The target was a PemK-like protein from Parabacteroides.

Target sequence: MKVHQRDIIEVNYLFPDGTTKPHMAIVVSNDELQETEDFFYIAMISSKNYNPQYTYPLDNEMLTKPLSKKSYVICQLIGGYTERDVVKICSRIKSPAFQEVIEKIKQTIF

Starting nanobody, numbered sequentially like the target: EVQLVESGGGVVQPGGSLRLSCVASRIDFPKRRMAWYRQTPGNQRDWLATIYIAGETEYADSVKGRFTVSRDNAKNTVYLQMNSLRPEDTALYYCRDTTYDYWGQGTLVTVSS

Backbone model:
């Protein structure tokens, strides 16, 4: 399933214990990367705010469709996935909020 | 301790204007996404406007064109300019630091003749 930057998706996420299951994520890479290299980068989304210094809170007003739970972008948990890993597209974050997600990822990792 | 203190509420006639202020203390205000909400008795808080860190703004359809959110980072203050007020704008108005989910105590706005 083809995805676009800023999409909020369910992806078959590989957890540290070796299990794979559907989990919410936001597509952070640009669309050209997916077109040329056949993969894309995501940041994990969780309903739990375990480490607030590294998270970006999602409010429904910044989304095209509301999420069922209060959710947070976990900006230190970046991963590479392919179209085959996508379960569904759930929502999309609006551009001003997305720029802040990117800035938070930059401050967290780089 | 973190405090968000709203002010500027009051009684105003329909068609009038008010400017609300929210002064923040003990937060890194220039790095916070701020928003305004309002609440009537028996209802959930309704989102009105958001101002992003870089100064971009978004508005609920019900207030677009009438309300303007702005910020002054030097004063740790977010503002809500409310024009063309209607009786249905009567509510308790809250500011919120949406980055860390802090809320103010609210300021009451009453629009009536």
């Amino acid at each position: 399933m083809k995805v676009h930057q800023r999409d909020i998706i369910e992806v078959n996420y590989l957890f540290p214990d070796g299990t794979t299951k559907p989990h919410m994520a936001i597509v952070v890479s640009n669309d050209e990367l997916q077109e040329t290299e056949d993969f894309f980068y995501i940041a994990m989304i969780s309903s739990k705010n375990y480490n607030p210094q590294y998270t970006y809170p999602l409010d429904n007003e910044m989304l095209t469709k509301p999420l069922s739970k209060k959710s947070y972008v976990i900006c230190q948990l970046i991963g590479g996935y392919t179209e085959r890993d996508v379960v569904k597209i759930c929502s999309r974050i609006k551009s001003p909020a997305f720029q802040e997600v990117i800035e938070k990822i930059k401050q967290t990792i780089f | 301790e973190v405090q968000l203190v709203e002010s500027g509420g009051g009684v105003v006639q329909p068609g009038g204007s008010l400017r609300l202020s929210c002064v923040a203390s003990r937060i890194d205000f220039p790095k916070r996404r701020m928003a305004w909400y309002r609440q009537t008795p028996g209802n959930q808080r309704d989102w009105l406007a958001t101002i992003y860190i870089a100064g971009e703004t978004e508005y609920a359809d019900s207030v677009k064109g009438r309300f303007t959110v702005s910020r002054d980072n030097a004063k740790n203050t977010v503002y809500l300019q409310m024009n063309s007020l209607r009786p249905e704008d009567t509510a308790l108005y809250y500011c919120r630091d949406t980055t860390y989910d802090y809320w103010g105590q609210g300021t009451l706005v009453t629009v009536s003749s």

All structures and outcomes described here were computed rather than measured.

The first step changed the binder's Arg33 to Tyr and Arg96 to Tyr. Following these substitutions, predicted binding was greatly reduced. In the parent, both arginines formed salt bridges with the target's Asp59, and Arg33 also hydrogen-bonded to the target's Tyr56 and Pro57 backbone and lay against its Met62. The variant could not be placed reliably, plausibly because neutral tyrosines left Asp59 without a charged partner.

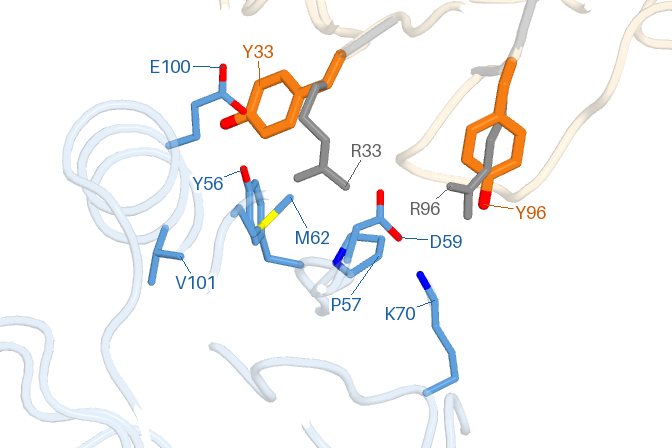
Arg33 to Tyr and Arg96 to Tyr on the parent's pose, with old side chains gray, new ones orange and target residues, including Asp59, blue. Here and below, any dashes link polar atoms that lie close in one sampled model; a bond that most other predictions lack is treated as absent in the text.

Changing the binder's Ile53 to Pro and Glu56 to Tyr was predicted to leave it far less able to bind. Ile53 had packed against the target's Glu100 and hydrogen-bonded to it through the backbone, while Glu56 rested on the target's Pro96. No dependable pose emerged. Proline lacks an amide hydrogen and may have disrupted the backbone bond.

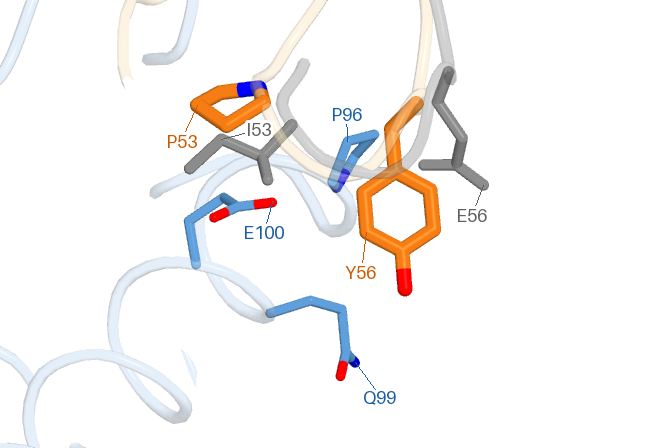
Ile53 to Pro and Glu56 to Tyr near the target's Pro96 and Glu100.

Following Arg33 to Lys, Tyr52 to Glu and Thr99 to Lys in the binder, the modelled complex was much less stable. Its geometry was uncertain. Lysine kept the charge but perhaps not arginine's several hydrogen bonds, and glutamate put an acid where a ring had covered the target's Pro96, Ala97 and Glu100. Thr99 had only grazed the target's Pro57.

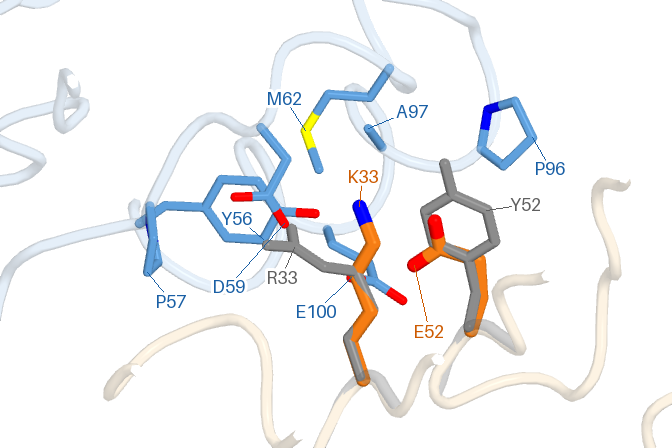
Arg33 to Lys and Tyr52 to Glu on the parent's pose, near the target's Asp59 and Glu100.

The next step took the binder's Tyr52 to Phe, Ile53 to Val and Thr98 to Ile. Expected binding fell sharply. The first two substitutions were conservative, and Thr98 had merely brushed the target's Pro57 and Asp59. With no trustworthy pose, the contacts did not explain the loss.

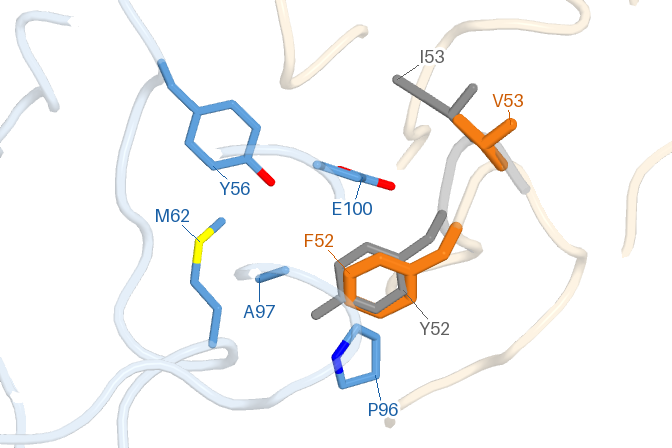
Tyr52 to Phe and Ile53 to Val beside the target's Pro96, Ala97 and Glu100.

With Arg33 to Ile, Ile53 to Tyr and Thr98 to Asp, the binder was predicted to be much less able to engage the target. No clear placement was found. Isoleucine could not supply Arg33's polar bonds, and the new aspartate may have been repelled by the target's Asp59.

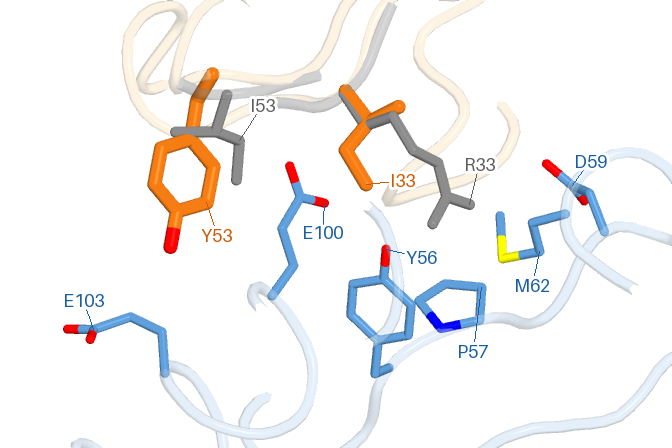
Arg33 to Ile and Ile53 to Tyr on the parent's pose, near the target's Asp59 and Glu100.

Following the binder substitutions Tyr52 to Lys, Ile53 to Val and Arg96 to Lys, computed stability dropped steeply. The pose was unresolved. A flexible, charged lysine probably covered the target's Pro96 and Ala97 poorly, and the other lysine may not have reproduced Arg96's salt bridge.

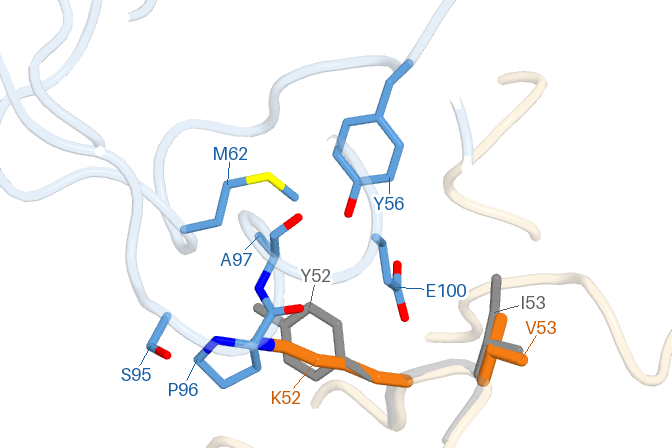
Tyr52 to Lys and Ile53 to Val on the parent's pose, by the target's Pro96 and Glu100.

After the binder's Tyr52 went to Arg, Ile53 to Tyr and Tyr100 to Thr, predicted binding was much weaker. Arginine might have paired with the target's Glu100, but no credible arrangement appeared. Losing the ring at position 52 seemed a likelier cause than losing Tyr100, which had scarcely reached the target's Pro52.

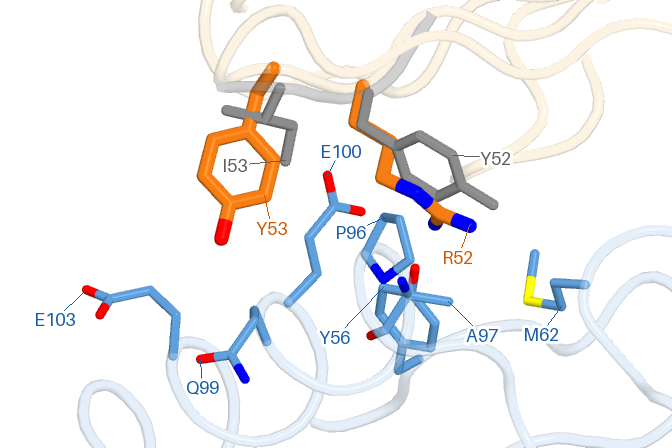
Tyr52 to Arg and Ile53 to Tyr on the parent's pose, by the target's Ala97 and Glu100.

The variant with Arg33 to Leu, Glu56 to Asp and Tyr100 to Leu was expected to be a far poorer binder. It had no well-defined position. Leucine could in principle pack against the target's Met62, but offered nothing to replace Arg33's salt bridge and hydrogen bonds.

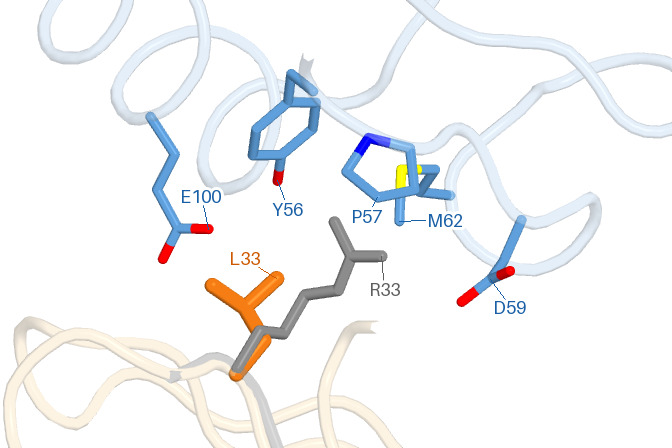
Arg33 to Leu on the parent's pose, facing the target's Tyr56, Asp59 and Met62.

Following Tyr52 to Phe, Ile53 to Ser and Glu58 to Leu in the binder, the modelled complex was much more stable. Phe52 still covered the target's Pro96, Ala97 and Glu100. Ser53 kept the backbone bond to Glu100 and added another through its hydroxyl, a good partner for a carboxylate. Glu58 had hardly touched the target's Glu61, Lys94 and Pro96, whereas Leu58 packed against the target's Met62 and Lys94. Added packing, the extra bond and removal of an acid near Glu61 may all have contributed. This variant became the parent.

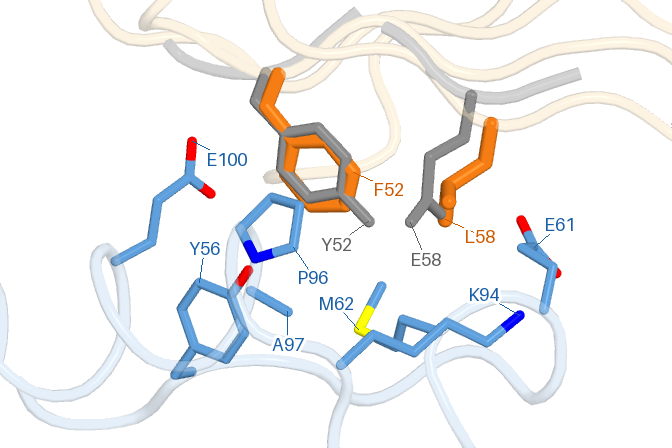
Tyr52 to Phe and Glu58 to Leu among the target's Met62, Lys94 and Pro96.

The next step returned the binder's Phe52 to Tyr and changed Glu56 to Asp. Predicted binding was greatly reduced. Both old residues had rested on the target's Pro96, and the variant found no secure pose. Tyrosine had fitted in the starting design, so the shorter acid or the combination may have been responsible.

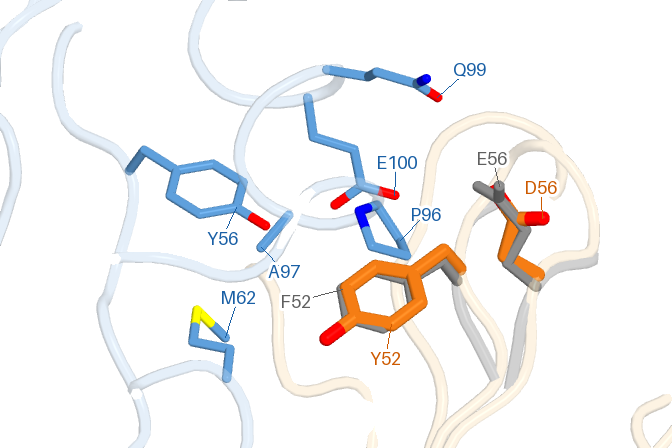
Phe52 to Tyr and Glu56 to Asp around the target's Pro96.

Changing Arg33 to Pro, Glu56 to Arg and Arg96 to Lys was predicted to leave the binder far less able to bind. Its placement was unreliable. Both parent arginines lay near the like-charged Lys70 of the target, but any relief from replacing them was presumably outweighed by disturbing their bridges to Asp59.

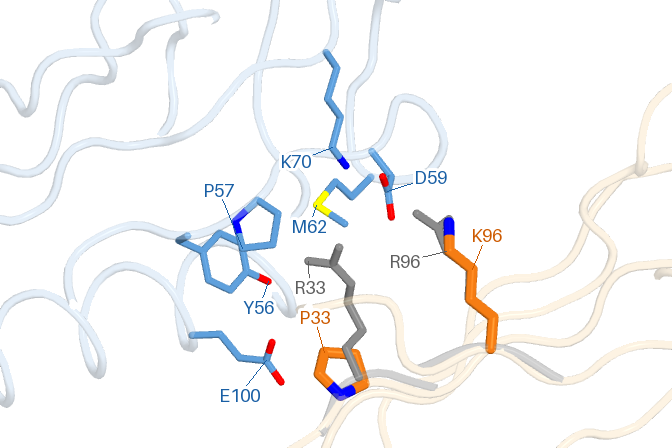
Arg33 to Pro and Arg96 to Lys on the parent's pose, near the target's Asp59 and Lys70.

Following the binder's Glu56 to Asp and Leu58 to Asp, the computed complex was far less stable. Asp56 still packed against the target's Pro96. Asp58 traded leucine's packing for a salt bridge with the target's Lys94, and the binder's Tyr37 gained a hydrogen bond to the target's Glu61. These polar contacts apparently did not compensate, perhaps because exposed salt bridges compete with water and an acid again lay near Glu61.

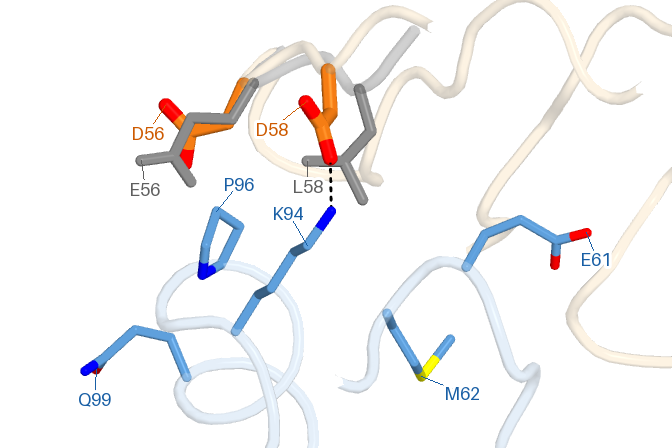
Glu56 to Asp and Leu58 to Asp near the target's Glu61, Lys94 and Pro96.

With the binder's Thr98 changed to Ser and Tyr100 to Arg, predicted binding was enhanced. Ser98 only skimmed the target's Pro57 and Asp59, as threonine had, and neither residue at position 100 made a persistent contact. Elsewhere, the binder's Thr50 gained a hydrogen bond to the target's Glu61, and Leu58 now packed against that residue. The benefit may therefore have been indirect. Both substitutions were carried into the new parent.

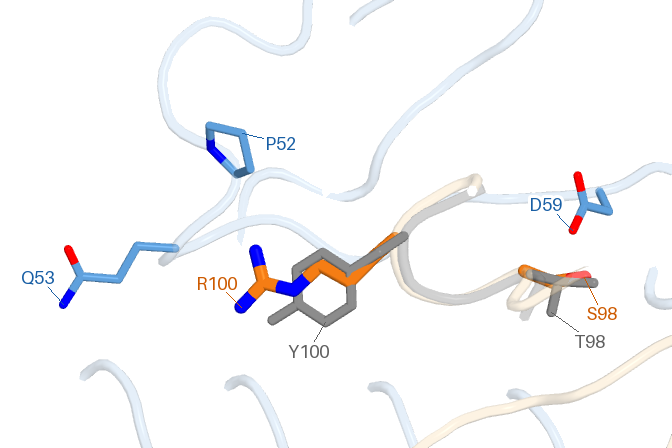
Thr98 to Ser and Tyr100 to Arg, with the target's Pro52, Gln53 and Asp59.

The variant carrying Phe52 to Asn, Ser98 to Lys and Thr99 to Asn was expected to bind far less well. No convincing pose was obtained. In this parent, Phe52 spanned the target's Met62, Pro96, Ala97 and Glu100, a largely nonpolar patch that a small amide probably could not cover.

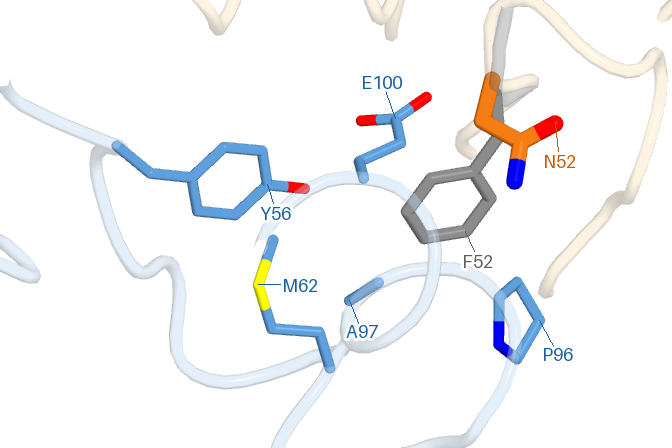
Phe52 to Asn on the parent's pose, against the target's Met62, Pro96 and Ala97.

Following Arg33 to Ile and Ser98 to Met in the binder, modelled stability was greatly lowered. The complex was poorly defined, as with every earlier replacement of Arg33. Loss of its bonds to the target's Tyr56, Pro57 and Asp59 was the simplest explanation, although methionine's bulk may have contributed.

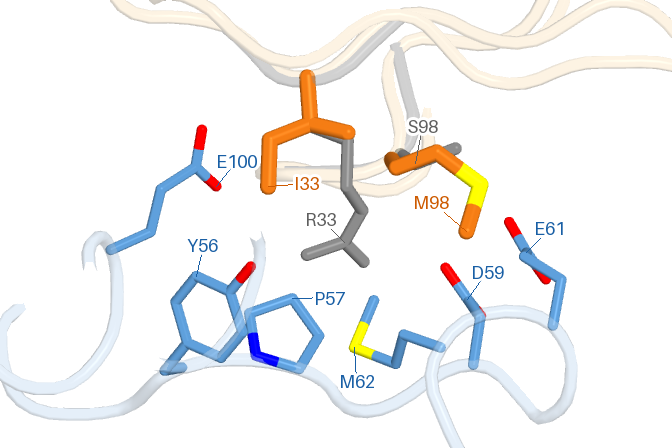
Arg33 to Ile and Ser98 to Met on the parent's pose, near the target's Pro57 and Asp59.

After the binder's Ser53 went to Tyr and Glu56 to Gly, predicted binding was essentially unaltered. Tyr53 kept the backbone bond to the target's Glu100 and replaced serine's side-chain bond with packing, while Gly56 nearly lost touch with the target's Pro96. The binder's Trp47 lost a hydrogen bond to the target's Glu61, and Leu58 shifted from Glu61 to the neighboring Met62. Gains and losses may have balanced, and the parent was retained.

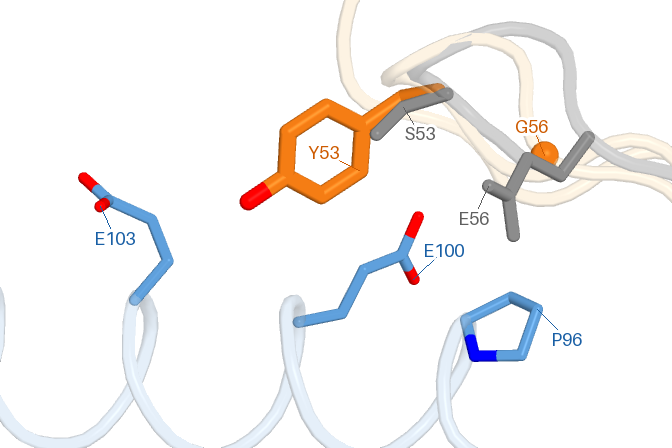
Ser53 to Tyr and Glu56 to Gly beside the target's Pro96 and Glu100.

Changing Phe52 to Tyr, Glu56 to Ser and Leu58 to Asp was predicted to leave the binder less able to bind. Tyr52 lacked phenylalanine's contact with the target's Met62, while Ser56 still met the target's Pro96. Asp58 again bridged to the target's Lys94. The target's Glu61 gained a hydrogen bond from the binder's Tyr37 but lost those from Trp47 and Thr50. Reduced packing and these lost bonds probably outweighed the new contacts, and the parent stayed.

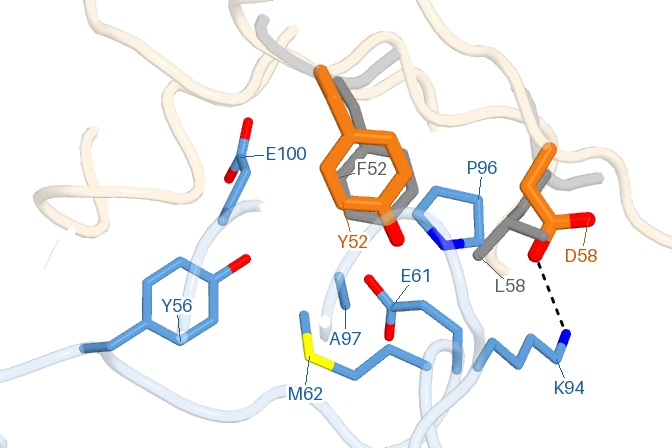
Phe52 to Tyr and Leu58 to Asp near the target's Glu61, Met62 and Lys94.

The best design overall carried Tyr52 to Phe, Ile53 to Ser, Glu58 to Leu, Thr98 to Ser and Tyr100 to Arg. It was predicted to bind far better than the start, with moderate confidence in its interface.

Final sequence: EVQLVESGGGVVQPGGSLRLSCVASRIDFPKRRMAWYRQTPGNQRDWLATIFSAGETLYADSVKGRFTVSRDNAKNTVYLQMNSLRPEDTALYYCRDSTRDYWGQGTLVTVSS

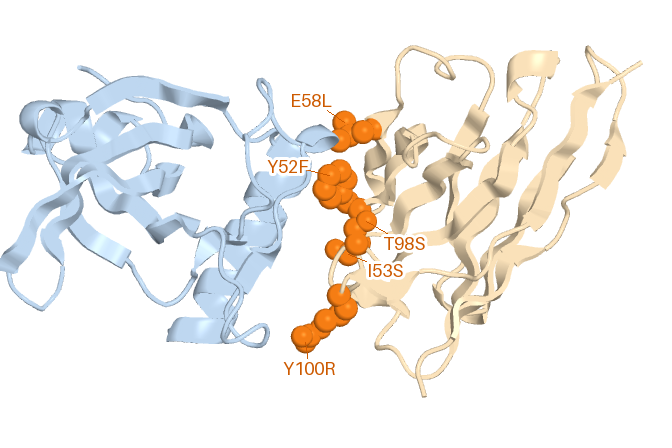
The final complex, with the target pale blue, the binder pale orange and side chains differing from the start as orange spheres.

The predictions favored arginines at binder positions 33 and 96 facing the target's Asp59, and a ring at 52, Phe in the best design, over the target's Met62, Pro96, Ala97 and Glu100. They favored leucine at binder position 58 against the target's Glu61 and Lys94, with the binder's Trp47 and Thr50 hydrogen-bonding to Glu61. Binder position 53 appeared to need its backbone bond to the target's Glu100, with serine or tyrosine acceptable, while 56 tolerated glycine alongside Tyr53. Disfavored designs replaced either arginine, put charged or small polar residues at 52, proline at 53 or aspartate at 56 or 58, or enlarged position 98. Because substitutions always came in groups, each preference remained an inference.